# Designing a minibinder for a Bacillota leucine-rich repeat protein

The target is a leucine-rich repeat domain-containing protein from Bacillota, possibly a single domain of it.

Target sequence: MQMSSNNDFEIENGVLVKYTGAGGDVVIPDGVTSIGDWAFSRCEGLTSVTMPDSVTSIEDHAFCECTSLTSIVIPNGVTTIGDYMFHSCKSLTSVTIPDSVTSIGSVYLLIA

Starting binder: EKLARFKIAPGFGMKILIDRDRDIMIVEIRDSNGNLVFRKILYEIKDLTDEEIEEVQKEMDEVMQ

Modelled complex:
């Protein structure tokens, strides 16, 4: 079973613009500073994601419709989190938002 | 689909755990020193109303003042 490769990440100036891989346990490359708008949207195979400590912002809809994602831990360096980041993440059961976040949209969680 | 919406104040951390099989949700707030300052277990979450969620938010807001 293949994990993601560097070819699955479209990165521009430190921004992860789009992930195009099949999902699974994804490790975002070092040097990424922002998870871009819609970057993992509709990645239905994503089960876990590990973000590097360099990430300081996660944009709107970044994990929208990641229907297999079960948990997410936001790195302590993150200061901004966009709206609808977890919209329609129907398998999500654990979310940890660190105290470094100073600008946050609403956290929407599917409960039923 | 039913959604729960929560907001957190700067300087506080939030952890949310959802057990869909037991129909419960646990919401925890920790201050900047890591101290647990709020914990609430919500039961029968498939039947939660927007009003009940807003009441939880008011309780959280009082702790985060």
């Amino acid at each position: 079973m293949q994990m993601s490769s560097n070819n699955d990440f479209e990165i521009e100036n430190g921004v992860l613009v789009k992930y195009t891989g099949a999902g699974g346990d994804v490790v975002i490359p070092d040097g990424v500073t922002s998870i871009g708008d819609w970057a993992f949207s509709r990645c239905e195979g994503l089960t876990s994601v590990t973000m590097p400590d360099s990430v300081t912002s996660i944009e709107d809809h970044a994990f929208c419709e990641c229907t297999s994602l079960t948990s997410i831990v936001i790195p302590n360096g993150v200061t901004t989190i966009g709206d609808y980041m977890f919209h329609s993440c129907k398998s999500l059961t654990s979310v940890t938002i660190p105290d470094s976040v100073t600008s946050i949209g609403s956290v929407y969680l599917l409960i039923a | 689909e039913k959604l729960a919406r929560f907001k957190i104040a700067p300087g506080f951390g939030m952890k949310i755990l959802i057990d869909r099989d037991r129909d419960i949700m646990i919401v925890e707030i920790r201050d900047s020193n890591g101290n647990l300052v709020f914990r609430k277990i919500l039961y029968e979450i498939k039947d939660l109303t927007d009003e009940e969620i807003e009441e939880v938010q008011k309780e959280m807001d009082e702790v985060m003042q």

Every structure and binding outcome described here is a computational prediction, not a measurement.

## The first two strands and their loops

Problem: Binder R5 rests against target S106 and Y108, and binder F6 shares a backbone hydrogen bond with target V107. What do R5K and F6L do?

Solution: The mutant scores below the parent sequence and cannot be placed reliably. Both new side chains are smaller and may cover too little of the target.

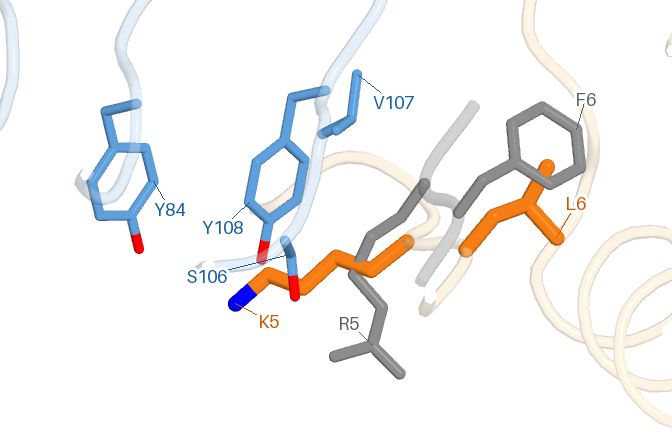
R5K and F6L near target S106, V107 and Y108, with old side chains gray, new ones orange and target residues blue. In every panel, a dashed line is a polar contact in that particular model; only those that persist from model to model count as bonds in the text.

Problem: Binder A4 pairs with target L109 and touches I111, while binder R20 hydrogen-bonds to the target backbone at L92 and L110. How do A4F and R20I fare?

Solution: They score below the parent, with no dependable binding mode. Isoleucine cannot donate arginine's side-chain hydrogen bonds, and phenylalanine may crowd position 4.

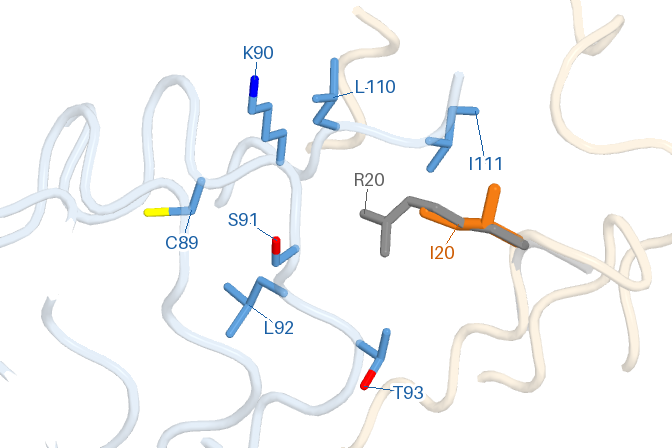
R20I near target K90, L92, T93 and L110.

Problem: Binder M14 pairs with target I97 and contacts I97 and V107, while binder S32 grazes target D99. What follows from M14D and S32T?

Solution: The score falls below the parent's, and placement is uncertain. Aspartate probably suits these hydrophobic neighbours poorly, though S32T may contribute.

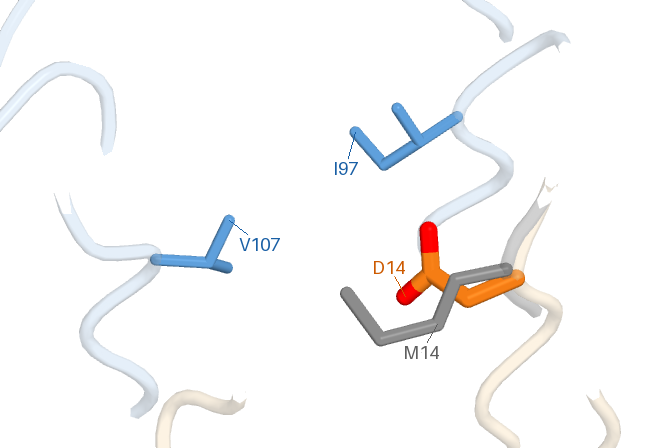
M14D near target I97 and V107.

Problem: Binder L3 lies against target Y108 and L110, and binder A4 against target L109 and I111. What about L3Y with A4V?

Solution: This mutant scores above the parent sequence and replaces it. Y3 contacts target H87, L109 and L110, and V4 keeps alanine's contacts, although binder M14 stops packing against target I97. The ring's reach and valine's preference for strands may both help.

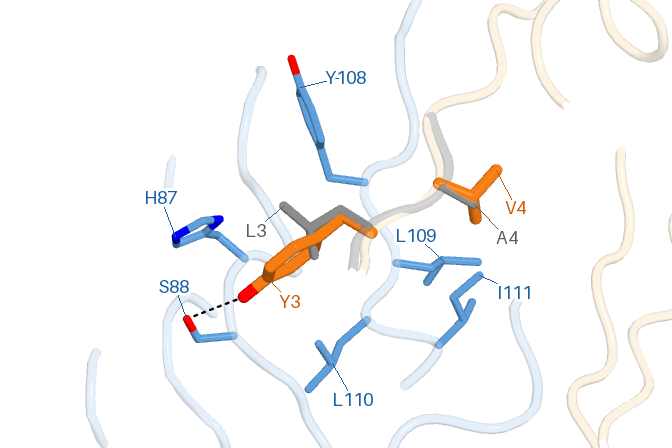
L3Y and A4V near target H87, L109, L110 and I111.

Problem: Binder K2 pairs with target I111 and A112. Binder I16 pairs with target V95 and touches V107 and L109. What happens with K2L and I16P?

Solution: The result is far below the parent, without a credible complex. Proline lacks a backbone NH and likely disrupts strand pairing; K2L's share is unknown.

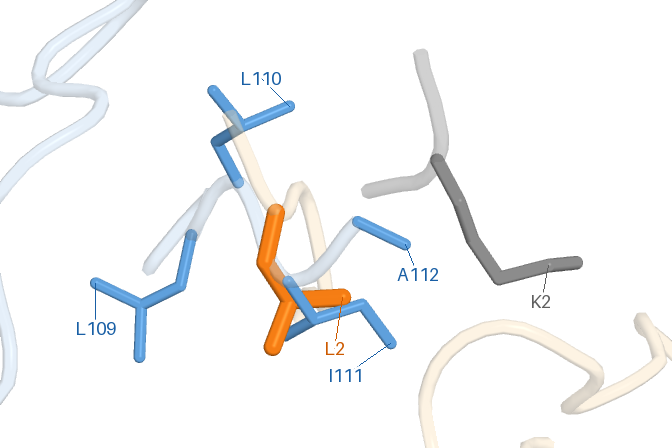
K2L near target L110, I111 and A112.

Problem: Binder Y3 contacts target H87, L109 and L110, while binder F12 brushes target P98 and D99. How do Y3M and F12V compare?

Solution: Far below the parent, with no settled position. Flexible methionine may be a poor substitute for the ring, but F12V could also be responsible.

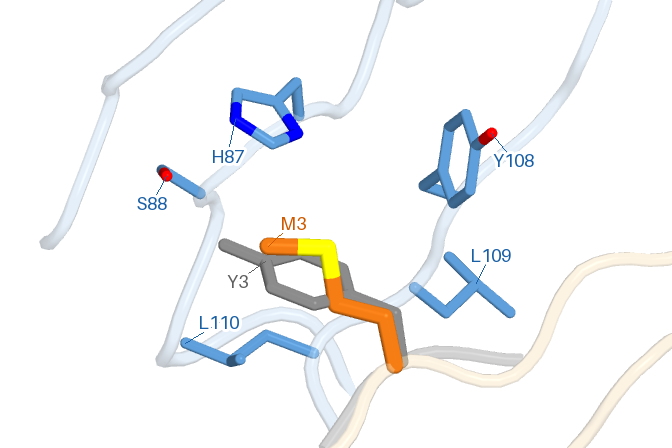
Y3M near target H87, L109 and L110.

Problem: What if Y3M instead accompanies K15Y, at a binder position lightly touching target S94, V95 and T96?

Solution: This mutant also scores far below the parent and docks unreliably. The shared Y3M becomes the likelier cause.

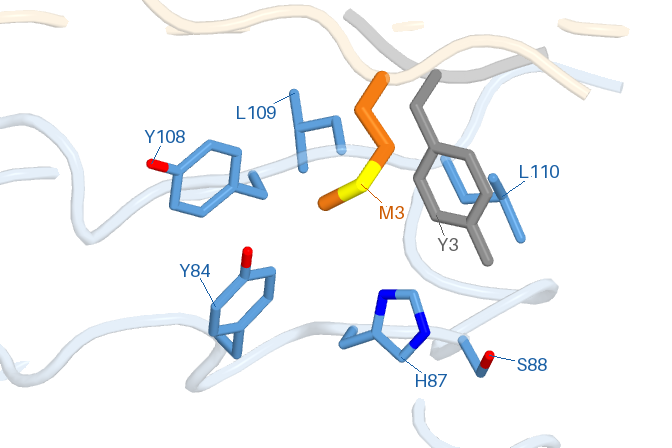
Y3M near target Y84, H87, S88 and L110.

Problem: Binder F12 skims target P98 and D99, and binder L17 leans on target S94. What do F12Y and L17M do?

Solution: Together they score below the parent. Y12 stays marginal, and M17 only grazes target T93 and S94. The weakened contact with S94 may explain the drop.

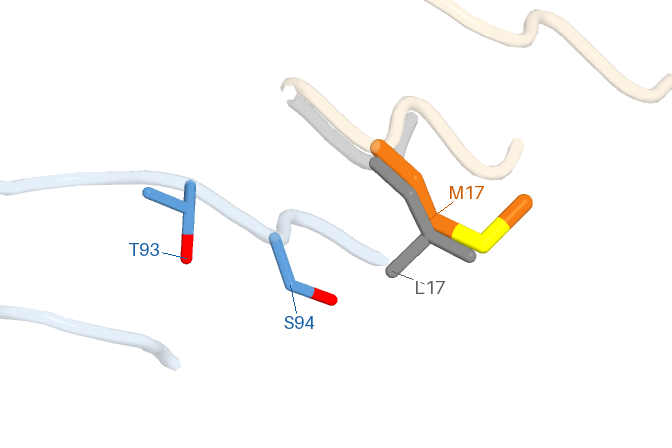
L17M near target T93 and S94.

Problem: Binder Y3 and V4 lie along target L109 to I111, with Y3 also reaching H87. How do Y3I and V4L perform?

Solution: The score lands far below the parent's, and no trustworthy arrangement emerges. The ring is lost again, and leucine, like phenylalanine earlier, may be too large at position 4.

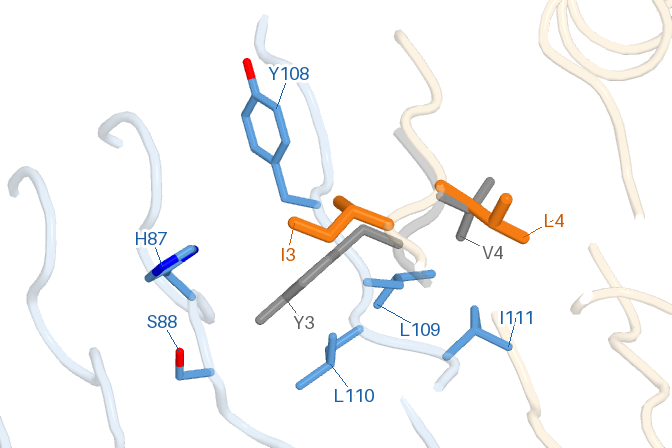
Y3I and V4L near target H87, L109, L110 and I111.

Problem: Binder I8 touches target I97. What happens when I8V joins Y3A, at the position contacting target H87, L109 and L110?

Solution: The mutant scores far below the parent, its placement unresolved. Both substitutions remove packing surface. The repeated losses suggest that tyrosine matters, although none isolates it and the starting binder docks with leucine there.

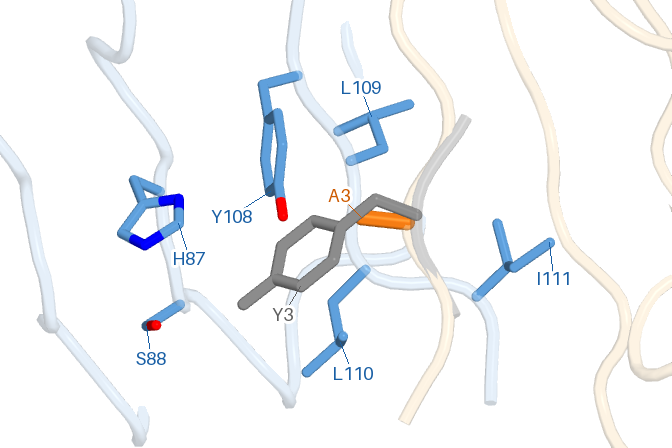
Y3A near target H87, L109 and L110.

## The second strand and the supporting fold

Problem: Binder L17 sits against target S94, while binder V37 has no lasting target contact. What comes of L17D and V37I?

Solution: The mutant scores far above the parent sequence and becomes the new parent. D17 hydrogen-bonds to target S94, plausibly a better match for a hydroxyl than leucine offers. I37 stays off the interface but could help through the fold. Binder I18 gains contact with target I111, while contacts rearrange at binder R5 and some are lost at F6 and I8.

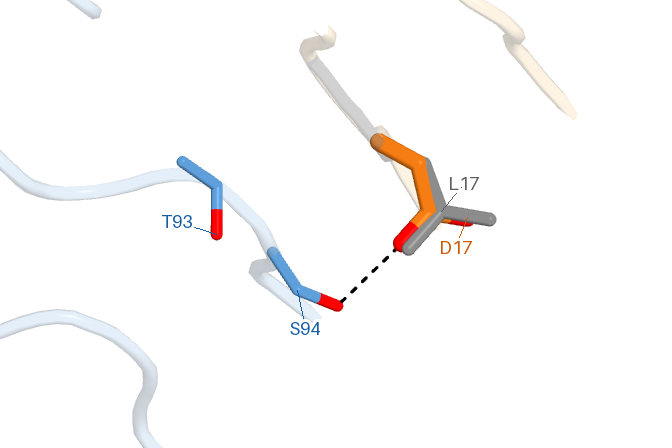
L17D near target T93 and S94.

Problem: Neither binder I24 nor E44 contacts the target consistently. What is the effect of I24L and E44G?

Solution: They score below the parent. Neither new residue reaches the target, yet binder R5 loses its contacts with target G105 and V107. Glycine might loosen the fold, but the contacts leave the cause unclear.

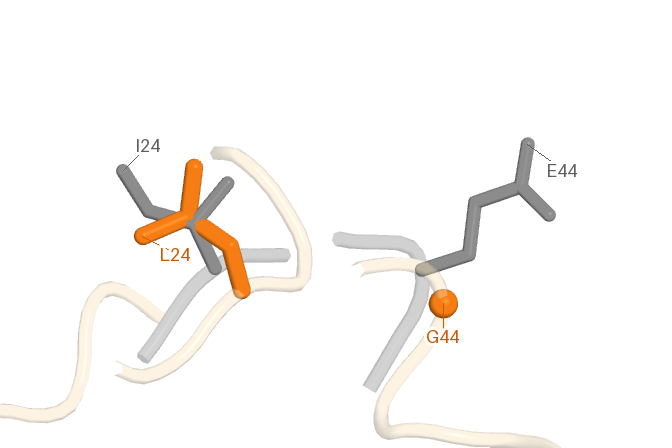
I24L and E44G, with no target residue close enough to draw.

Problem: Binder V27 lies off the interface, and binder K46 touches target A112. How do V27I and K46E fare?

Solution: This pair scores above the parent and is carried forward. I27 remains off the interface, and E46 still touches A112. Binder F6 gains packing against target F86, V95 and I97, while binder Y3 and R5 lose some contacts. Better burial of F6 may be an indirect benefit of either substitution.

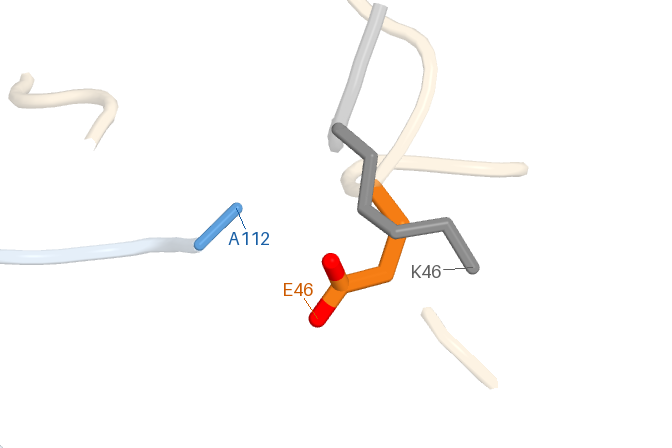
K46E near target A112.

Problem: Binder I8 contacts target I97, while binder I16 pairs with target V95 and touches L109. What do I8L and I16R do?

Solution: The mutant scores far below the parent. The binder shifts: R16 now pairs with target T93 and hydrogen-bonds to the backbone of K90, L92 and L110, and L8 adds contact with target V107. Binder F6 loses target F86 and V95. Arginine may pull the strand out of register, sacrificing hydrophobic packing.

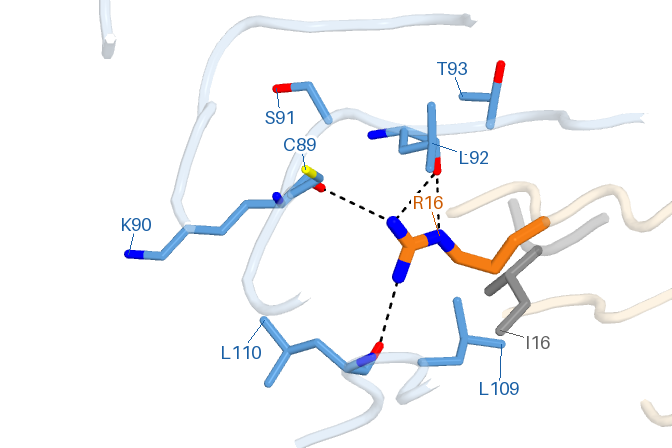
I16R near target K90, L92, T93 and L110.

## The loops facing the target's C-terminal end

Problem: Binder E1 touches target L110. Binder R20 contacts target T93 and hydrogen-bonds to the backbone of K90, L92, L110 and I111. What follows from E1Q and R20P?

Solution: The score drops far below the parent's, with no reliable complex. Proline, like isoleucine earlier, cannot reproduce arginine's hydrogen bonds, though E1Q may also matter.

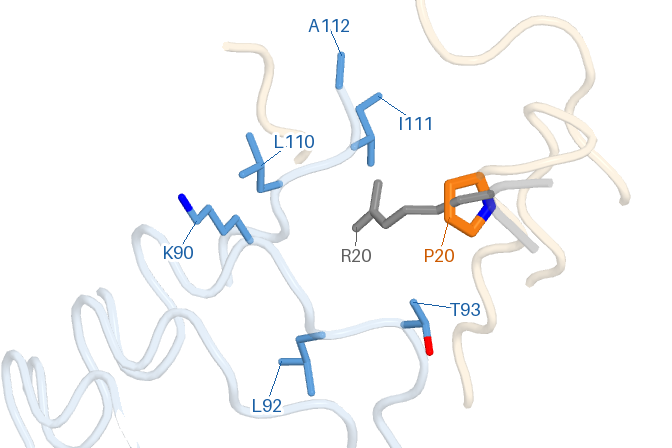
R20P near target K90, L92, L110 and I111.

Problem: Binder E1 rests on target L110, and binder E46 on target A112. How do E1R and E46D compare?

Solution: They score far below the parent and leave docking uncertain. Position 1 reverses charge and position 46 shortens, but the contacts do not explain so large a loss.

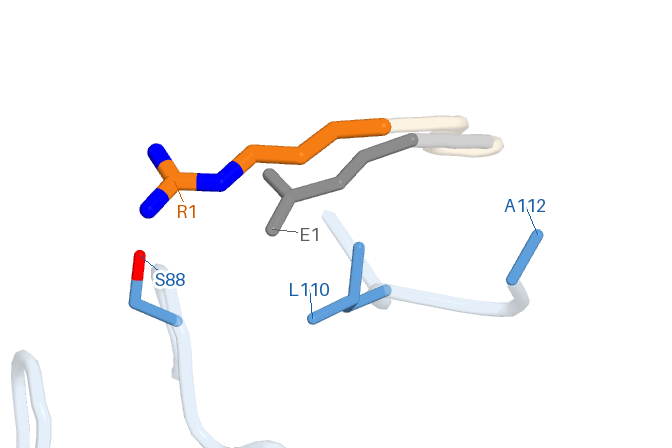
E1R near target S88, L110 and A112.

## What the target favors

The best design carries L3Y, A4V, L17D, V27I, V37I and K46E. It scores far above the starting binder, with a confidently predicted interface.

Final binder: EKYVRFKIAPGFGMKIDIDRDRDIMIIEIRDSNGNLIFRKILYEIEDLTDEEIEEVQKEMDEVMQ

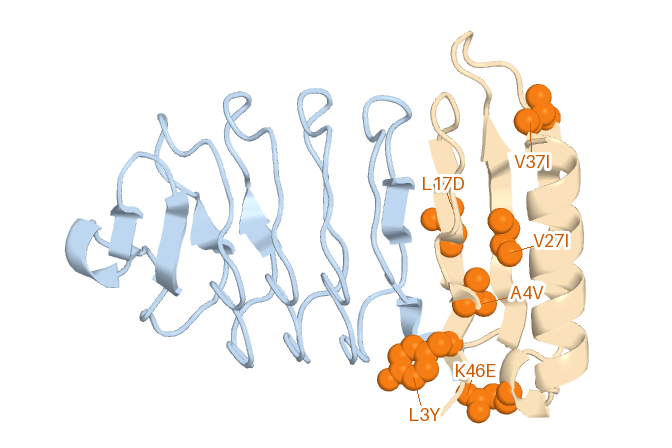
The final complex, with the target pale blue, the binder pale orange and side chains that differ from the start as orange spheres.

The predictions favor two binder strands pairing with the target's backbone: K2, V4 and F6 along target V107 to A112, and M14, I16 and I18 along target T93 to I97. Position 3 appears to prefer tyrosine, which in the final model hydrogen-bonds to target H87 and S88, and position 4 a compact side chain. F6, I16 and I18 supply hydrophobic packing around target L109. Aspartate at 17 suits target S94, and arginine at 20 ties together the target backbone near L92 and L110.

The models argue against losing Y3 or R20, placing large residues at 4, introducing charge at 14 or 16, and putting proline in a pairing strand. Because every mutant combines two substitutions, these preferences remain inferences.